# Fitting a minibinder to a surface of charges and exposed backbone

How does a small helical protein hold on to a surface where greasy side chains, bare backbone and positive charges lie side by side? Covering nonpolar groups is generally favorable, but every polar group that loses its water needs a new partner. That is the problem posed by this site on a glycosyl hydrolase family 36 C-terminal domain-containing protein from Bacillota.

The target sequence: MLYYCPQIWCSDDTDAHERTFIQYGTSFFYPVSAVGSHVSAVPNHQTGRSTSIETRGTVAMAGSFGYELDLNTLSEEEKREVAKQIRTYKEYQPLIHNGLYYRLSNPHKENMAVWEFVSQDRKEVLVQGVVFRAKPNTLRIRIRLAGLEEGMYEVLGTGETYTGKALMTGGILLPKVIGDDMSFEIHLKKK

The starting binder, 63 residues long: SREDAFKELMEYIEDLIRNFGKEGKKILKRIARRDKDFFKNYDLSEADIEYFVRLAKFILANQ

Folding the sequences together gives this model.
């Protein structure tokens, strides 16, 4: 059982929306870093779905990150996003590969897939996810974090601060949902 | 305990949302303006009071 090859269950060309479900299931048995995960072309050859380069990148980072697409087909804006993703992954790689992994939502029951990496010393937190469908007249989603400790955490970029208790018991607001299959991330460091 | 107080207030606010009415809205407005008489009943840090103030303001803005 422990030597079962995960490559049989995960394709490099998997549609990003569908991969969130595969990742959720696979994460119960394997570290996400042991699974190949690539940004591939759209429309996806199996589903016909077109997800943004941002979403494909966010989903692919929860794995052995790479690209399987023709860069010449990308817009200048998309090329800038790819460059950002490569820099960002290098920064996140120790956390993704060596951190504690938490499933914050069940994509089979909820309108989102949300996961969390927490450093072993619990001082760095990366929340990433995909909200599947934008819906009219909905409040911003609030999600509880896991694996934190007492003390103050700061959201990088905004500077907002929260106690670990508040993040785990009350939760944190996700960005406003715009469009379908919208990716997001929240990066926190303990002060 | 402060941990019990945070959980109690969070559960109270969640109940107000589920049963939202005129009285619930008044309570949320007290929380949003950081009403001293309201918060004296909870053993909360200043950081956690700020959390609930922001939460109440958010709920009121989205009604």
């Amino acid at each position: 059982m422990l030597y079962y090859c995960p490559q049989i269950w995960c394709s490099d060309d998997t549609d990003a929306h569908e991969r969130t479900f595969i990742q959720y299931g696979t994460s119960f048995f394997y570290p996400v870093s042991a699974v190949g995960s690539h940004v591939s072309a759209v429309p996806n050859h199996q589903t016909g779905r077109s997800t943004s380069i941002e979403t494909r990148g966010t989903v692919a980072m929860a794995g052995s990150f790479g690209y399987e697409l023709d860069l010449n087909t990308l817009s200048e804006e998309e090329k800038r996003e790819v460059a950002k993703q490569i820099r960002t992954y290098k920064e996140y790689q120790p956390l993704i590969h060596n951190g504690l992994y938490y499933r914050l939502s069940n994509p089979h029951k909820e309108n989102m897939a949300v996961w969390e990496f927490v450093s072993q010393d619990r001082k760095e937190v990366l929340v990433q996810g995909v909200v599947f469908r934008a819906k009219p007249n909905t409040l911003r989603i609030r999600i509880r974090l896991a694996g934190l400790e007492e003390g103050m955490y700061e959201v990088l970029g905004t500077g907002e601060t929260y106690t670990g208790k508040a993040l785990m018991t009350g939760g944190i607001l996700l960005p406003k949902v715009i469009g379908d299959d919208m990716s997001f991330e929240i990066h926190l460091k303990k002060k | 305990s402060r941990e019990d107080a945070f959980k109690e207030l969070m559960e109270y606010i969640e109940d107000l949302i589920r049963n939202f009415g005129k009285e619930g809205k008044k309570i949320l407005k007290r929380i949003a303006r950081r009403d001293k008489d309201f918060f004296k009943n909870y053993d909360l840090s200043e950081a956690d009071i700020e959390y609930f103030v922001r939460l109440a303001k958010f709920i009121l803005a989205n009604q």

The binder meets the target with its first and fourth helices. Each mutant is made from the running best and compared with it. All structures here are predictions, and every effect on binding is computed from them rather than measured.

## 1. Phe6→Trp

Phe6→Trp, in the binder's first helix, comes out far behind in the prediction. Phenylalanine lies against Lys165, Ala166, Thr169 and Gly170 of a target helix, whereas the tryptophan mutant cannot be placed reliably on the target. The larger ring probably does not fit, and Phe6 stays.

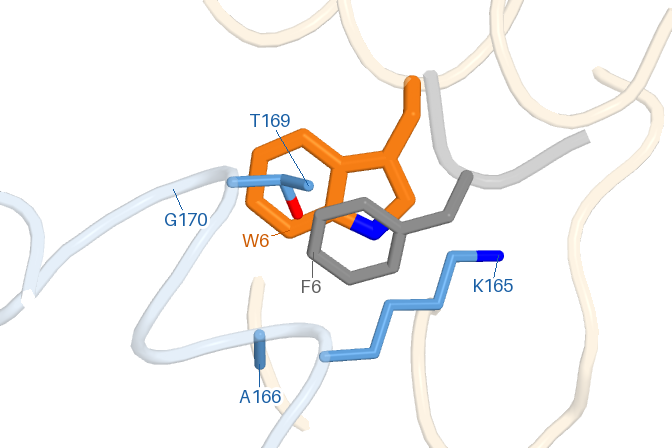
Phe6→Trp beside target Lys165, Ala166, Thr169 and Gly170, with the old side chain gray, the new one orange and target residues blue. Dashes in these pictures mark polar contacts in a single prediction; some don't hold up in repeat predictions, and the text doesn't count them.

## 2. Arg2→Glu

With Arg2→Glu, near the start of the first helix, the design comes out ahead. Arginine only grazes the target's Lys165, another positive charge, while glutamate forms a salt bridge with it. Turning like charges into an attractive pair plausibly explains the gain, and this mutant becomes the running best.

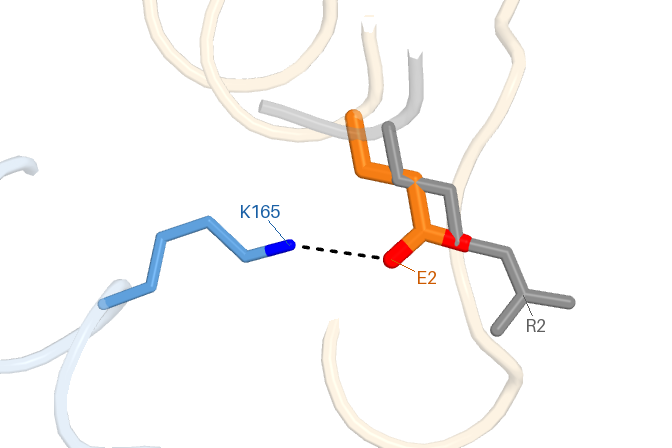
Arg2→Glu beside target Lys165.

## 3. Tyr51→Gly

Tyr51→Gly, in the fourth helix, falls far behind. Tyrosine does double duty, resting against target Tyr162, Ala166 and Gly170 while hydrogen bonding to the backbone of Gly170 and Gly171. Glycine has neither ring nor hydroxyl and tends to loosen helices, which may be why no dependable bound arrangement emerges. Tyr51 is kept.

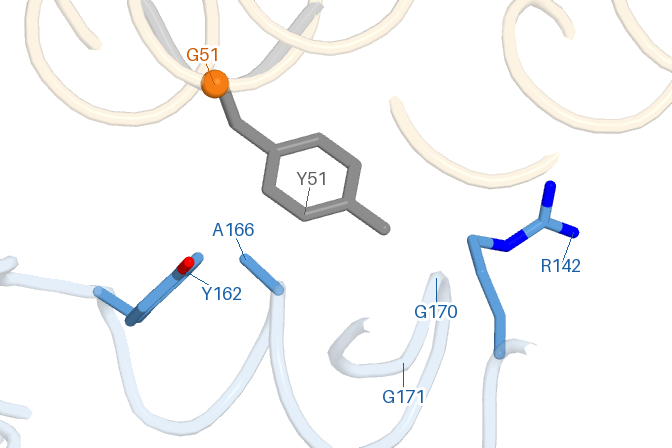
Tyr51→Gly laid onto the earlier design's pose, with target Arg142, Tyr162, Ala166, Gly170 and Gly171.

## 4. Phe58→Asp

The prediction puts Phe58→Asp ahead. Late in the fourth helix, phenylalanine leans on the target loop residues Arg140 and Leu173. Aspartate still touches Leu173 and makes a salt bridge with Arg140, apparently satisfying a charge that the ring only covered. Asp58 joins the running best.

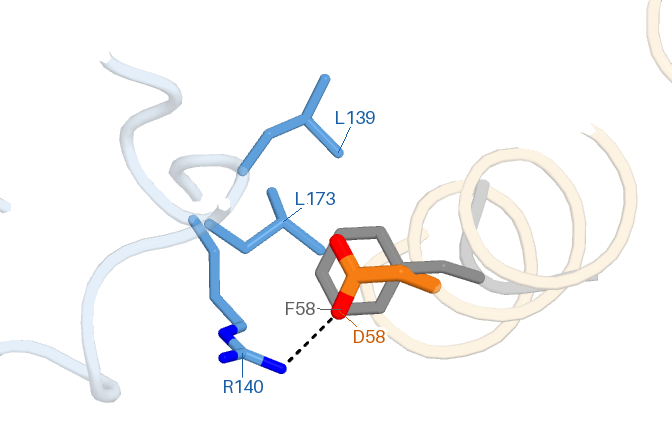
Phe58→Asp with target Leu139, Arg140 and Leu173.

## 5. Asp48→Glu

Asp48→Glu, also in the fourth helix, comes out behind. Aspartate hydrogen bonds to target Thr163 and pairs with Lys165. Glutamate merely brushes that lysine, and the binder's Glu2 loses its salt bridge to it too. Since the charge is unchanged, the extra methylene group probably puts the carboxylate out of position. Asp48 remains.

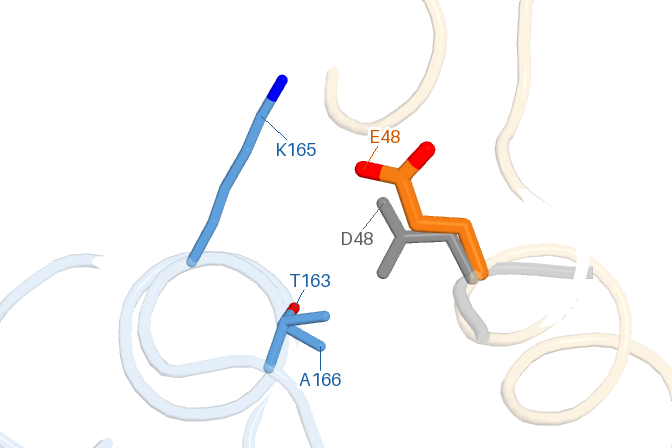
Asp48→Glu with target Thr163, Lys165 and Ala166.

## 6. Asn41→Lys

Asn41→Lys finishes about level with the running best. Neither side chain makes lasting contact with the target from this spot in the third helix, so the added charge seems to have little to act on. The substitution is not kept.

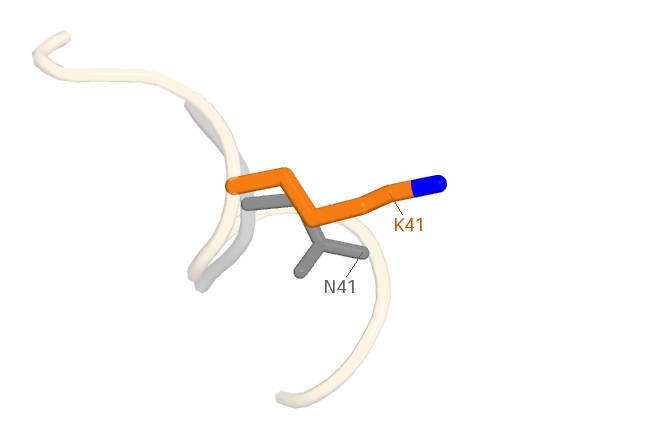
Asn41→Lys, with no target residue near enough to draw.

## 7. Lys7→Glu/Asp58→His

Together, Lys7→Glu/Asp58→His leave the prediction essentially unchanged. In the first helix, position 7 touches target Thr169 with either side chain. His58 gives up the salt bridge to target Arg140, but hydrogen bonds to that residue's backbone and nestles against Leu139, Arg140 and Leu173. These contacts may make up for the lost charge pair, although the two substitutions could also offset each other. Lys7 and Asp58 stay.

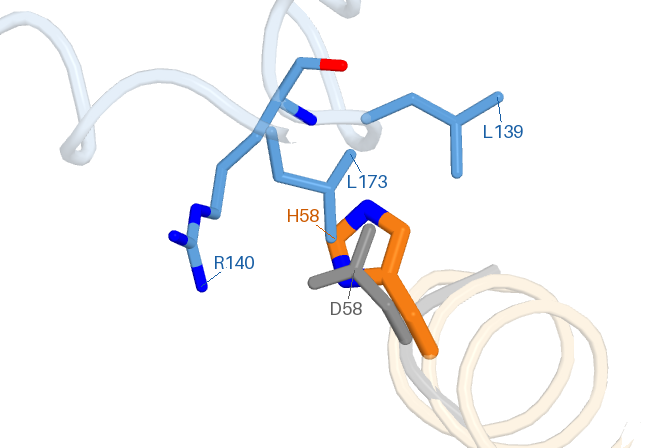
Asp58→His with target Leu139, Arg140 and Leu173.

## 8. Met10→Ile/Ala47→Pro

Met10→Ile/Ala47→Pro comes out ahead, and both substitutions are carried forward. In the first helix, methionine reaches target Arg142 and Gly170, while isoleucine touches only Gly170. Position 47 sits against target Met152 before and after.

The contacts do not explain the gain. Isoleucine is less flexible than methionine, and proline often suits the start of a helix, as here in the fourth, so a stiffer binder is one possibility. Neither substitution can be credited alone.

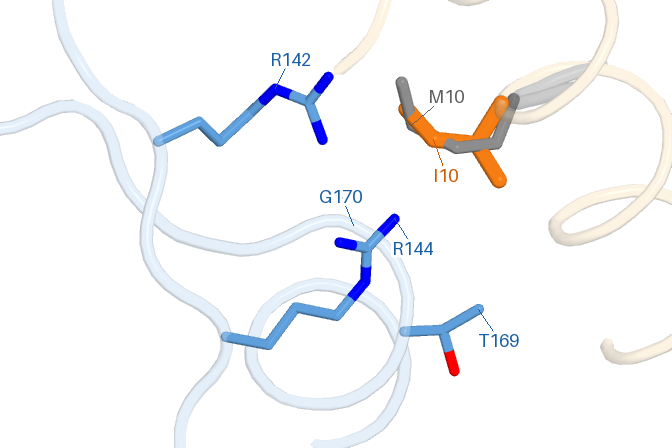
Met10→Ile with target Arg142, Arg144, Thr169 and Gly170.

## 9. Asn41→Lys

Made on the updated running best, Asn41→Lys again comes out roughly even. Position 41 still has no stable partner on the target with either residue, and asparagine is retained.

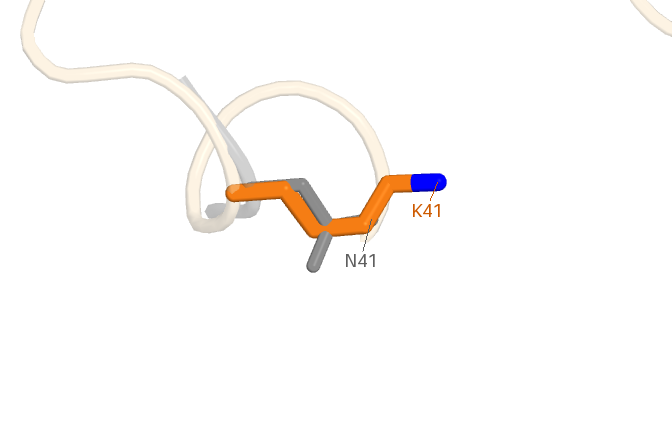
Asn41→Lys, with no target residue within drawing range.

## 10. Ala5→Ser/Phe38→Ile

The pair Ala5→Ser/Phe38→Ile lands behind and is dropped. These positions, in the first and third helices, have no persistent target contact before or after, so the interface offers no explanation. The cost may lie within the binder, since serine favors helices less than alanine and isoleucine fills space differently from a flat ring.

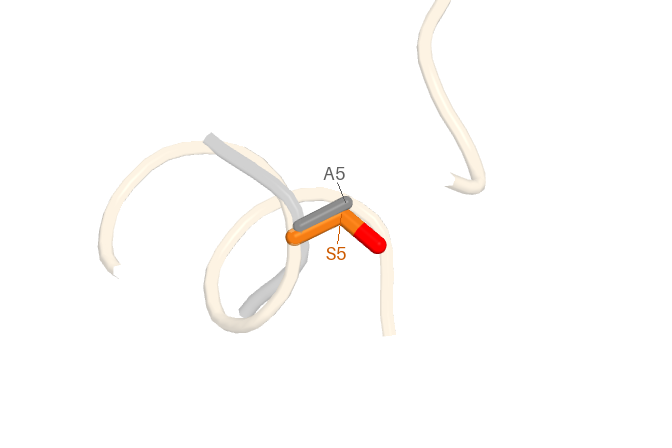
Ala5→Ser, with no target residue close enough to show.

## 11. Arg18→Glu

Arg18→Glu makes no appreciable difference to the prediction. Neither residue engages the target steadily from this part of the first helix, and Arg18 stays. The same charge reversal helped at position 2, which suggests that an acid needs a nearby partner to be useful.

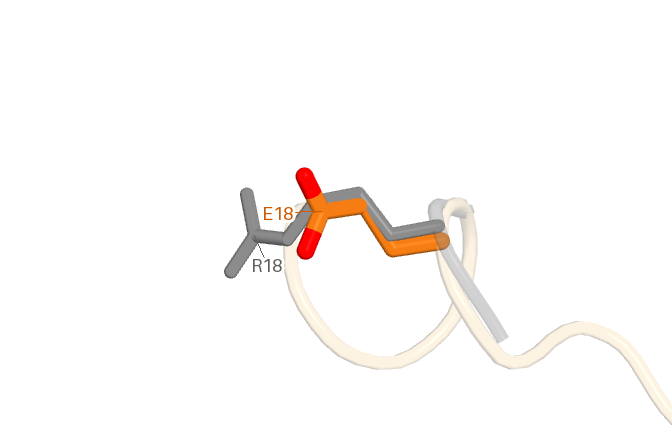
Arg18→Glu, with no target residue near enough to appear.

## 12. Arg54→Gly

With Arg54→Gly, the design drops far behind. From the fourth helix, arginine lies along target Tyr162 and hydrogen bonds to the backbone of Thr161, both in a strand. Glycine loses this hold on the strand and may also make its own helix less stable. The running best keeps Arg54.

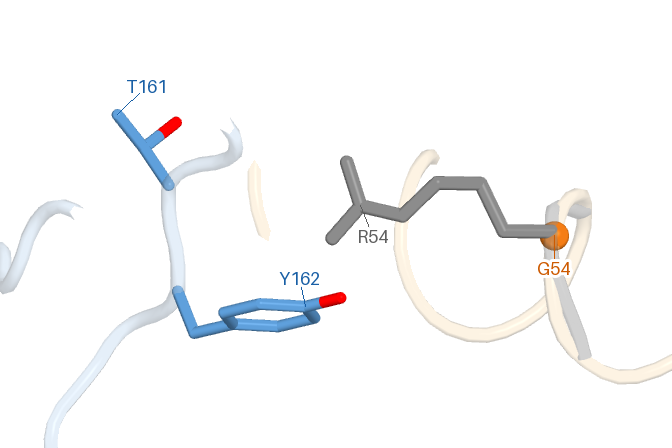
Arg54→Gly with target Thr161 and Tyr162.

## 13. Glu2→Tyr/Ile10→Asn/Pro47→Leu/Asp58→Glu

Glu2→Tyr/Ile10→Asn/Pro47→Leu/Asp58→Glu comes out behind. Leu47 spreads from target Met152 onto Thr161, Tyr162 and Thr163, and Glu58 preserves the Arg140 salt bridge and the Leu173 contact. Asn10 trades contact with target Gly170 for a hydrogen bond to Arg142, which the binder's Tyr51 and Leu55 now reach as well.

However, Tyr2 lets go of target Lys165, the binder's Glu3 stops touching that lysine, and Asp48 no longer pairs with it. The salt bridge from binder Glu14 to target Arg144 also disappears. These losses may outweigh the new contacts, but no single substitution can be blamed. None is kept.

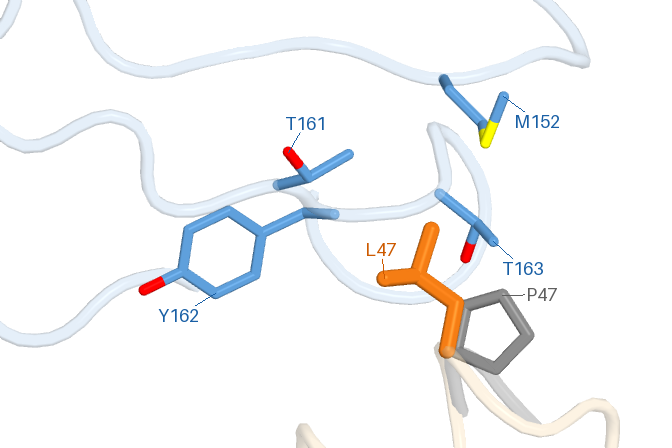
Pro47→Leu with target Met152, Thr161, Tyr162 and Thr163.

## 14. Asp58→Gln

The prediction places Asp58→Gln behind. Glutamine maintains contact with target Leu173 but has no charge to pair with Arg140. Unlike histidine earlier, it gains no backbone hydrogen bond or extra packing in return, so engaging Arg140 in some polar way appears to matter. Asp58 remains.

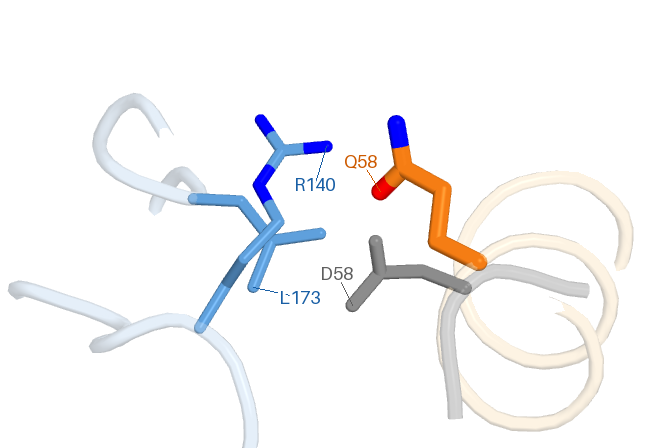
Asp58→Gln with target Arg140 and Leu173.

## 15. Ile17→Glu/Tyr51→Trp

Ile17→Glu/Tyr51→Trp ends up far behind. Glu17, in the first helix, still touches target Leu139, but sets a charge against a greasy side chain. Trp51 retains tyrosine's packing partners and the backbone hydrogen bond to target Gly171, and also reaches Arg142, yet it loses the hydrogen bond to Gly170. The binder's Glu3 slips off target Lys165 too. Either substitution could be responsible, and both are discarded.

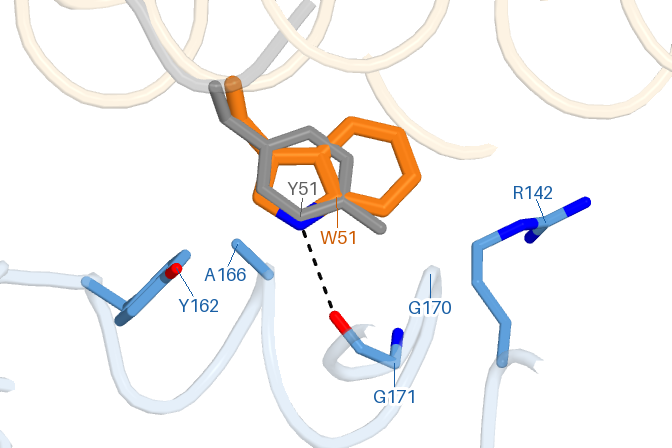
Tyr51→Trp with target Arg142, Tyr162, Ala166, Gly170 and Gly171.

## 16. Glu2→Lys/Ile17→Tyr/Tyr51→Gln/Asp58→Asn

Glu2→Lys/Ile17→Tyr/Tyr51→Gln/Asp58→Asn comes out far behind and is not carried forward. Its placement is too uncertain for new contacts to be read. It removes the acids that paired with target Lys165 and Arg140, enlarges the side chain beside Leu139 and takes away the binder's Tyr51 ring. The result resembles Tyr51→Gly, though any of the substitutions may contribute.

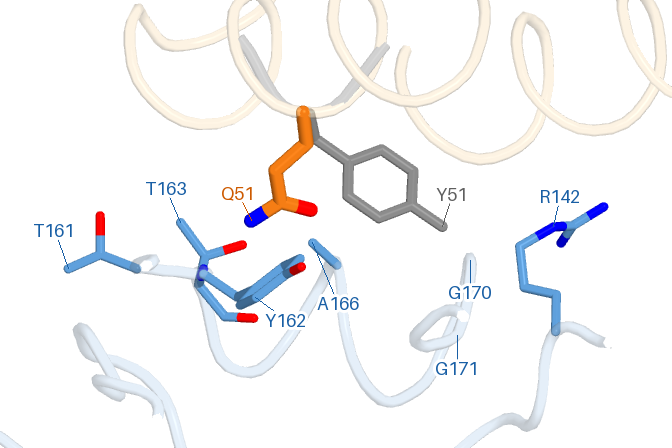
Tyr51→Gln laid onto the earlier design's pose, with target residues including Tyr162, Ala166, Gly170 and Gly171.

## 17. Asp4→Glu/Ile13→Val/Gly24→Ser/Lys25→Arg

Asp4→Glu/Ile13→Val/Gly24→Ser/Lys25→Arg moves ahead in the prediction and becomes the running best. Positions 4 and 13 lie in the first helix and 24 and 25 in the second, all without sustained target contact before or after. The binder's Glu2 even loses its salt bridge to target Lys165, so the contacts leave this gain unexplained. A subtle change in the binder's own fold is possible.

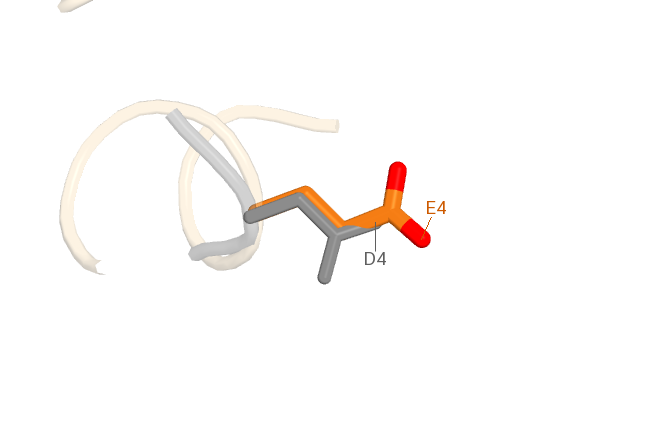
Asp4→Glu, with no target residue close enough to draw.

## What this target wants from a binder

The overall best is mutant 17, which comes out far ahead of the starting design and has a confidently predicted interface. It carries Arg2→Glu/Asp4→Glu/Met10→Ile/Ile13→Val/Gly24→Ser/Lys25→Arg/Ala47→Pro/Phe58→Asp.

Its sequence: SEEEAFKELIEYVEDLIRNFGKESRKILKRIARRDKDFFKNYDLSEPDIEYFVRLAKDILANQ

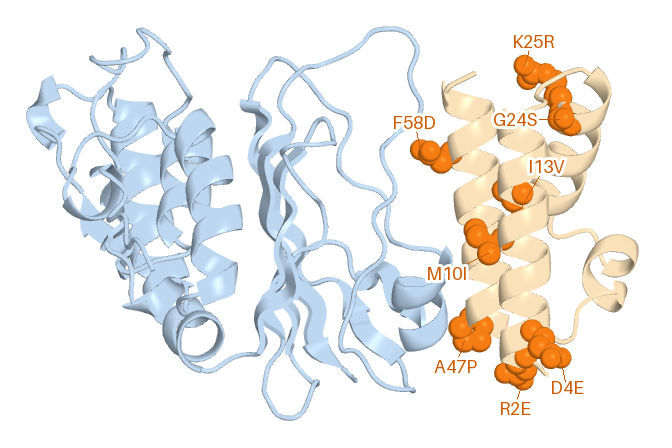
The final complex, with the target pale blue, the binder pale orange and side chains that differ from the start as orange spheres.

The predictions favor a core of Phe6 and Tyr51 against the target helix, with Arg54 on the neighboring strand. Tyr51 and Arg54 both combine packing with hydrogen bonds to the target's backbone. Around them, the binder's nonpolar Ile10, Ile17 and Pro47 cover target Gly170, Leu139 and Met152 respectively, although none of these positions is tested alone.

The predictions also favor acids placed close to the target's positive charges. The binder's short Asp48 meets Thr163 and Lys165, its Glu14 pairs with Arg142 and Arg144, and its Asp58 pairs with Arg140, where histidine may be an alternative. Glutamate is preferred to arginine at binder position 2, even though its salt bridge is absent from the final model.

The changes to avoid, by these predictions, are tryptophan at binder position 6, glycine at 51 or 54, a longer acid at 48 and glutamine at 58. Every mutant that replaces Tyr51, alone or in combination, comes out far behind.